Nanobody variants against holo-[acyl-carrier-protein] synthase

Target, bacterial holo-[acyl-carrier-protein] synthase: MIDIRRIEKTLARHGERFTNRCFTEVERARSDRRAARAASYAKRFAAKEACSKALGTGLSHGVFWRDMGVVNLPGGKPTMQLSGGAATRLQQMTPAGMVCAIHLTITDDYPMAQAFVIIEALARS

Starting nanobody: QGQLVESGGGLVQPGGSLRLSCADAGSTFGVDLTAWYRQAPGKERELVARIDSDGITYYADFVKGRFTISRDNAKSTLYLQMNSLKPEDTAMYYCSRLEQRGARFVTYWGQGTRVTVSA

A model of the two together, with the target as the first chain:
Amino acid sequence: MIDIRRIEKTLARHGERFTNRCFTEVERARSDRRAARAASYAKRFAAKEACSKALGTGLSHGVFWRDMGVVNLPGGKPTMQLSGGAATRLQQMTPAGMVCAIHLTITDDYPMAQAFVIIEALARS
Amino acid sequence: QGQLVESGGGLVQPGGSLRLSCADAGSTFGVDLTAWYRQAPGKERELVARIDSDGITYYADFVKGRFTISRDNAKSTLYLQMNSLKPEDTAMYYCSRLEQRGARFVTYWGQGTRVTVSA
């Protein structure tokens, strides 16, 4: 959970330095086109934080903000795209013979943004 | 489904070099994250090096400067050039590929190739 007003202040103070450091190109492209730009960034920031907790690392052990990106599936459902240290952490935690799935829910009710991430192991189909 | 096949392991003296190769039989790597891991007896498997989907490389602290990861997407082959080998590098080396399809993440592992560094 994060306060959108803190994201507003950070965007005003640091601009692209903040967004380039913490968000993927896809996330910036989507958020920059939105009327509620700060809320869009706040939801994605909350999603990455929740994902890092679901990975069991937080933003440590080689897991960086840009390694976790919110993307949308066909039909508009959000999920996480993983790269770098986040992706290799997922590989390391996946039980033998299984696959992982990530489920993401994001919402905002001004001034708060919230995200929920579940990582589950599934039998290979 | 594709199976990763490692080759190039062997016995080498300290200070020597080896080049590991990993091929995905009958398919291409595309833009997946690919990596080399290693596992010594009684230890957990650990990341050695990776190439992200966008081509950015990363090396574990213990191998910086000695090993080079590279990928030839046209040949669907991942390489690990290992120079200045030490006895501590003795391990089974595994190739991996991570494929993300929507919300699902599938990891493919090879069978491994043995590297032994001893006098």

The site spans a target helix, around G85 to Q92, and neighbouring strands and loops. Residues are numbered sequentially along each chain, without an antibody numbering scheme. All structures and outcomes here are computed, and none has been tested experimentally. Each variant is made from and compared with the working design, the best so far, which is initially the starting nanobody.

1. Q: In CDR3, Q100 hydrogen-bonds to the backbone of target M80 and L82 and rests against Q81. What does Q100V do?
A: It scores below the working design. Valine makes no steady contact, and binder S96 loses its hydrogen bond to target Q91. A short hydrocarbon probably cannot replace an amide that pairs with exposed backbone.

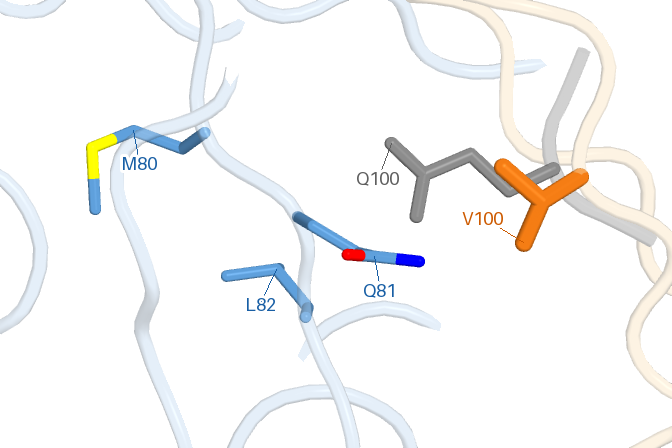
Q100V beside target M80, Q81 and L82, with the old side chain gray, the new one orange and target residues blue. Each close-up shows one of several predicted models, with close polar atoms joined by dashes; the description keeps to bonds found in a majority of the models.

2. Q: CDR3 residue T107 lies against target Q91. How does T107A fare?
A: The swap scores lower. Alanine still touches Q91 and its backbone bonds to target R124, but binder L47 loses contact with target T88. These contacts do not clearly explain the drop.

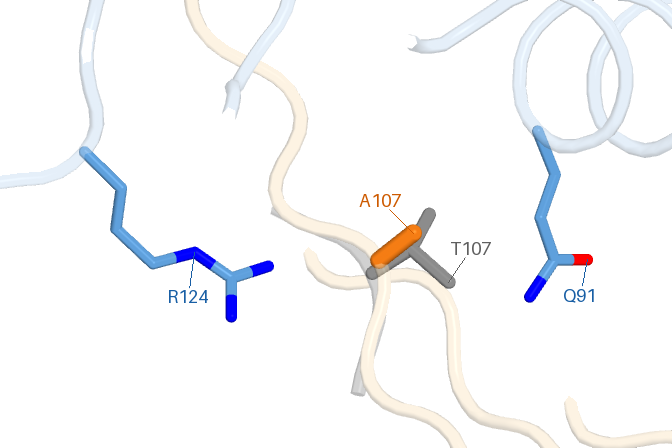
T107A with target Q91 and R124.

3. Q: S96, at the base of CDR3, hydrogen-bonds to target Q91. What follows from S96R?
A: The variant falls far below the working design and cannot be placed reliably on the target. Arginine is probably too large for this space.

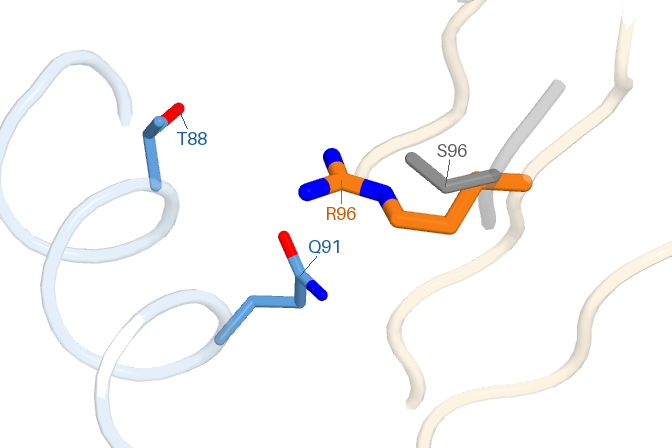
S96R near target T88 and Q91.

4. Q: What if Q100R replaces the glutamine that bonds to the backbone of target M80 and L82?
A: It scores below the working design. Arginine touches and hydrogen-bonds to target Q81, but both backbone bonds vanish. As with valine, their loss is the likely cost.

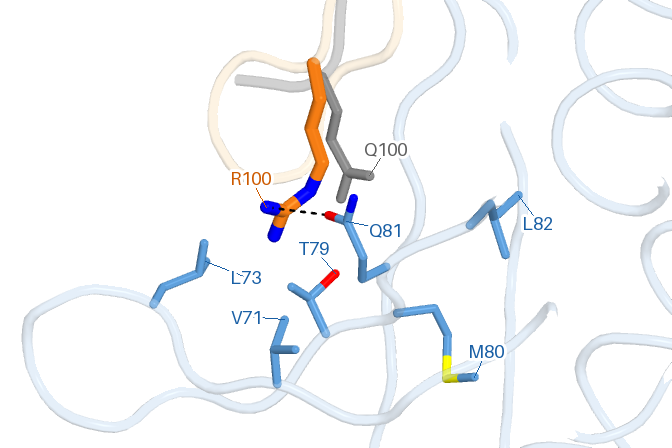
Q100R with target residues including M80, Q81 and L82.

5. Q: A103 in CDR3 pairs backbone to backbone with target I102. How does A103M compare?
A: It scores above the working design and is carried forward. Methionine keeps the pairing and reaches target L73, K77 and T79. Its flexible, nonpolar chain probably covers carbon-rich surface beyond alanine's reach.

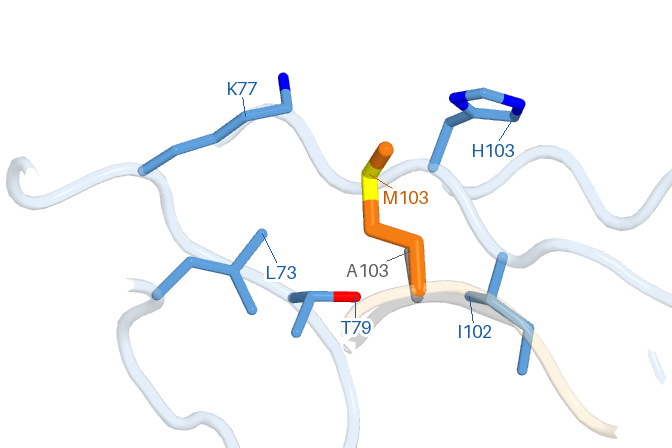
A103M among target L73, K77, T79, I102 and H103.

6. Q: S96I removes the binder hydroxyl that bonds to target Q91. Where does it rank?
A: Below the working design. Isoleucine and binder Y37 press against Q91, while binder L33 and L47 lose target T88 and Y37 loses target Q92. Taken with S96R, this suggests a need for something small and polar.

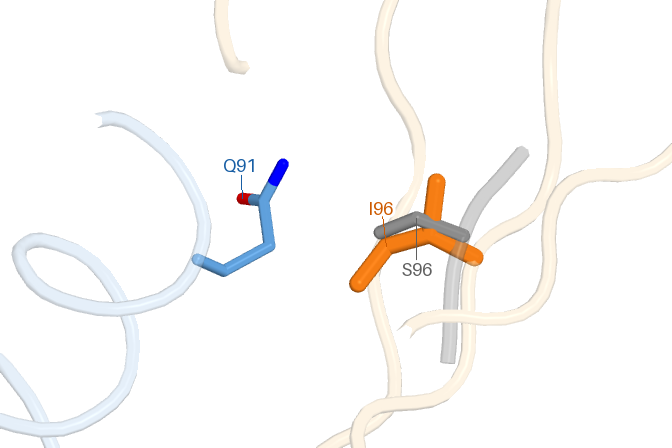
S96I beside target Q91.

7. Q: In CDR2, D52 hydrogen-bonds to the backbone of target G84. What comes of D52P?
A: The variant scores lower. Proline finds no lasting partner, and binder L33 and R50 lose contact with target T88. The missing bond and proline's rigid ring may both contribute.

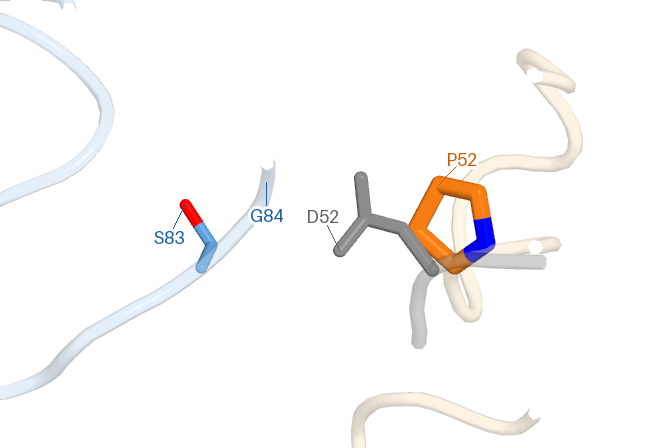
D52P near target S83 and G84.

8. Q: Binder T107 now touches target Q91 and bonds through its backbone to target R124. What about T107V?
A: It scores far below the working design. Valine touches target Q91 and T94 but lacks the R124 bond. Target T88 trades binder L33 and R50 for Y37, and binder F105 gains packing against target C100. Alanine and valine both lack threonine's hydroxyl, which may matter, though the size of this drop is unexplained.

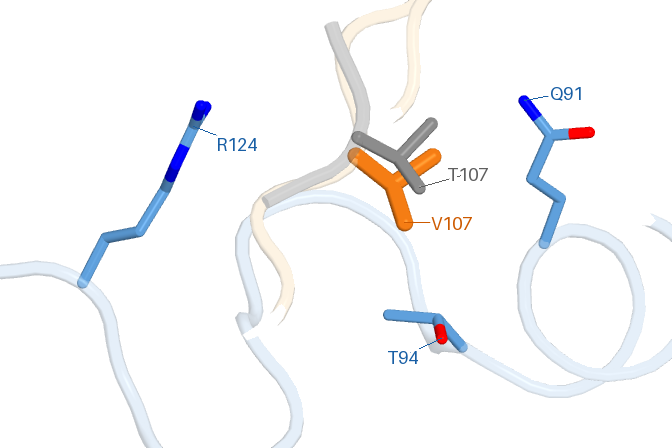
T107V with target Q91, T94 and R124.

9. Q: L98 in CDR3 sits against target A87 and Q91. How does L98I do?
A: It scores about level and is not kept. Isoleucine retains only Q91, while binder L33 gains target G84. The small shifts may offset each other.

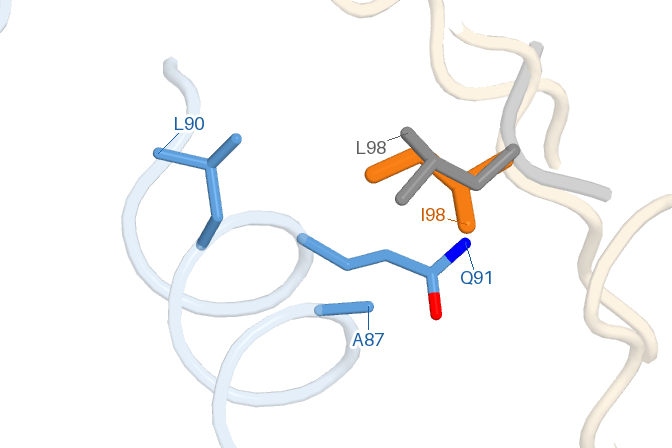
L98I beside target A87, L90 and Q91.

10. Q: R50 in CDR2 lies across target G84 and T88. What happens with R50G?
A: The swap lands far below the working design, with no dependable placement on the target. Removing the side chain probably takes away support at the start of the helix.

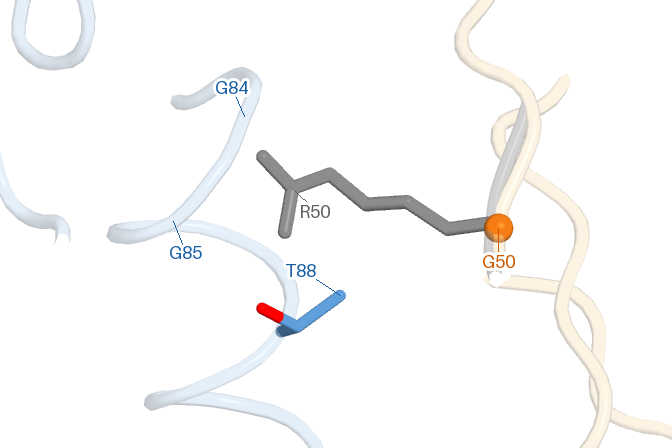
R50G, overlaid on the earlier design's pose, with target G84, G85 and T88.

11. Q: Binder M103 covers target L73, K77 and T79 and pairs with the I102 backbone. What does M103D bring?
A: It scores far lower, and the arrangement of the complex becomes uncertain. Despite the nearby lysine, a short, charged side chain seems ill suited to this patch.

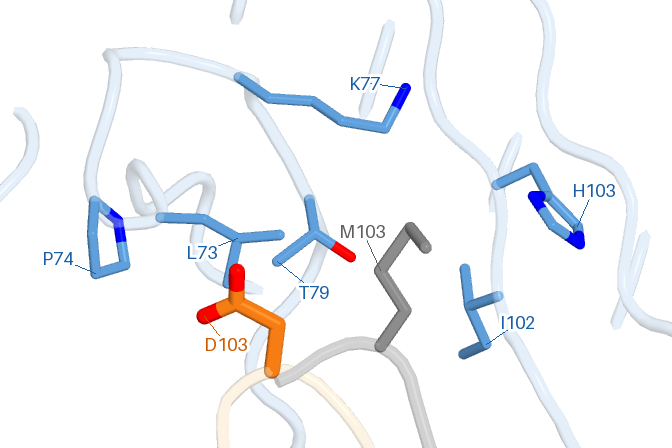
M103D, overlaid on the earlier design's pose, near target L73, K77, T79 and I102.

12. Q: CDR3 residue R97 only grazes target Q91. Where does R97I stand?
A: About level with the working design, which stays unchanged. Isoleucine also just brushes Q91, so this side chain probably contributes little to the interface.

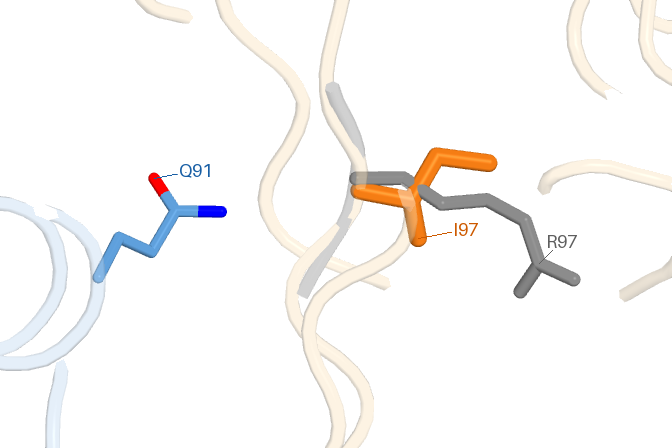
R97I near target Q91.

13. Q: F105 in CDR3 nestles among target L82, L90 and I102 and pairs with the C100 backbone. How does F105G fare?
A: It scores far below the working design. The nanobody sits differently, with glycine pairing to target I102 instead. The ring probably anchors the loop in a hydrophobic hollow.

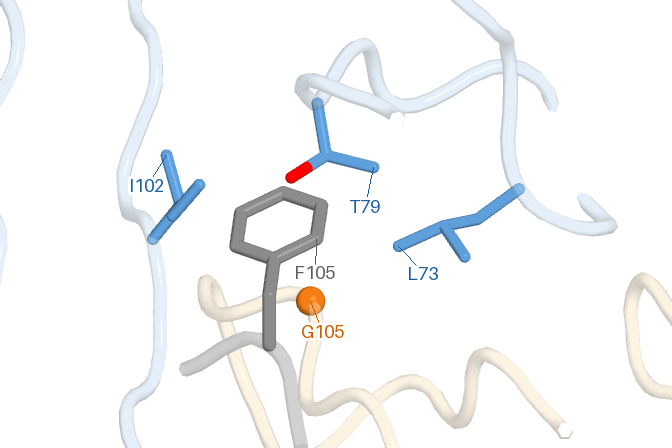
F105G, with the old binder overlaid on the variant's pose, near target L73, T79 and I102.

14. Q: Y108 in CDR3 has only marginal contact with target R124. What does Y108E do?
A: It scores about the same and is set aside. Glutamate forms a salt bridge with R124, but the cost of shedding water may cancel the attraction.

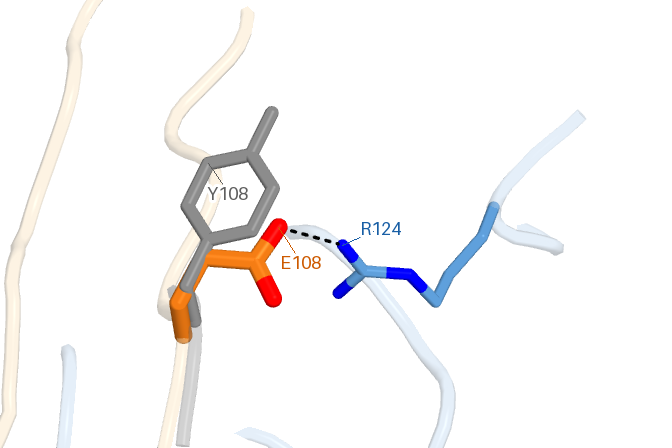
Y108E beside target R124.

15. Q: R50K exchanges the binder arginine over target G84 and T88 for another positive residue. How does it compare?
A: It scores far lower, and no reliable binding arrangement emerges. With glycine and lysine both falling short, arginine's reach and flat guanidinium group seem to matter beyond charge alone.

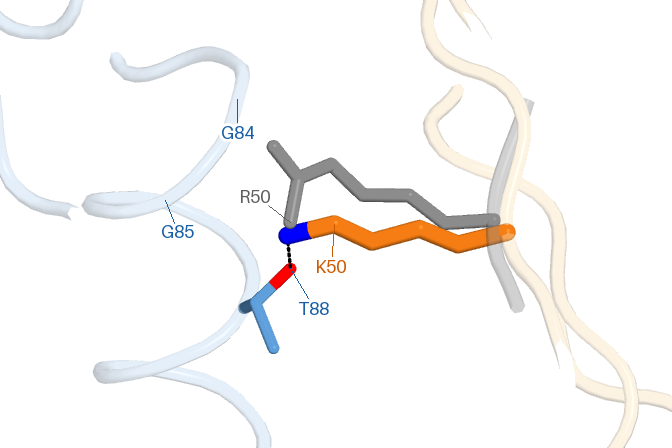
R50K with target G84, G85 and T88.

16. Q: V106 in CDR3 leans on target V99. What comes of V106Y?
A: The variant scores above the working design and replaces it. Tyrosine keeps the V99 contact, and binder W109 now touches target Q91. The broader ring may cover V99 better or settle the end of the loop.

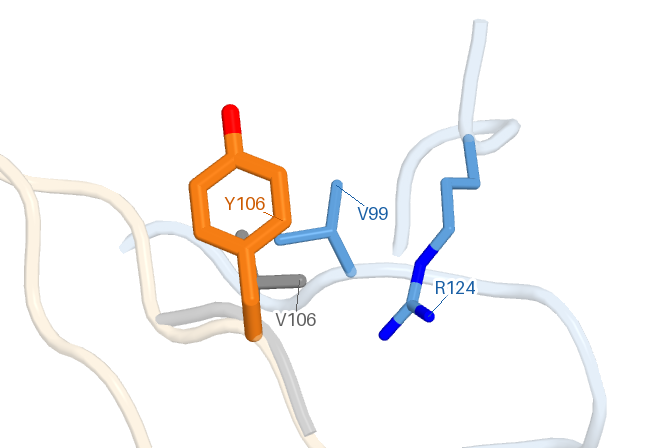
V106Y near target V99 and R124.

17. Q: Binder L98 now rests against target A87. What happens with L98S?
A: It scores above the working design and is kept. Serine hydrogen-bonds to target Q91, binder L33 gains target A87 and Q91, and binder R50 bonds to target T88. Three binder contacts go: D52 with target G84, the R97 backbone with target Q91, and F105 with target L82. Unlike isoleucine, serine offers Q91 a polar partner, and its small size may let the helix settle closer.

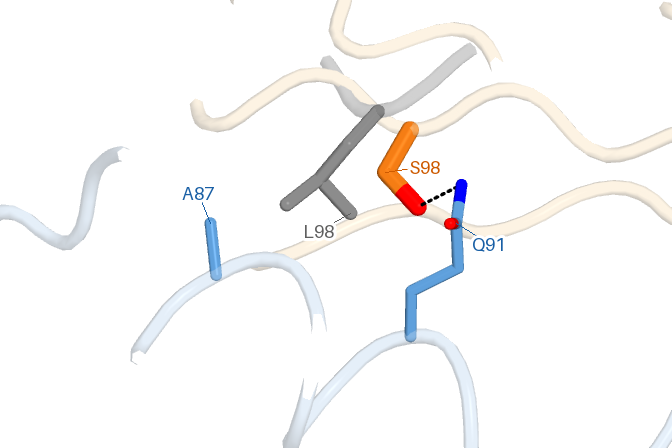
L98S beside target A87 and Q91.

The best design carries A103M, V106Y and L98S. It scores far above the start, and its interface is predicted with confidence.

Final sequence: QGQLVESGGGLVQPGGSLRLSCADAGSTFGVDLTAWYRQAPGKERELVARIDSDGITYYADFVKGRFTISRDNAKSTLYLQMNSLKPEDTAMYYCSRSEQRGMRFYTYWGQGTRVTVSA

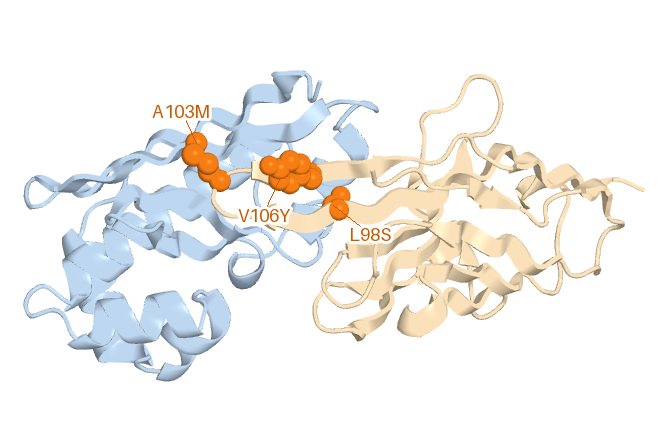
The final complex, with the target pale blue, the binder pale orange and side chains that differ from the start as orange spheres.

What does this target want from a binder? Along the target helix, the predictions favor hydrogen-bond partners around Q91, supplied by binder Y37 and small serines at 96 and 98. They also favor arginine at binder 50, which joins L33 and L47 against target T88, and threonine at binder 107.

Along the target strands, they favor a CDR3 that pairs with the backbone of C100 and I102. Its preferred side chains are glutamine at 100 for further backbone bonds, a long nonpolar methionine at 103, phenylalanine at 105 against the helix, and tyrosine at 106 over target V99.

The predictions argue against bulk at binder 96, a negative charge at 103, proline at 52 and removal of the ring at 105. Even the look-alike swaps R50K and T107V are costly, while the swaps tried at binder 97 and 108 make little difference.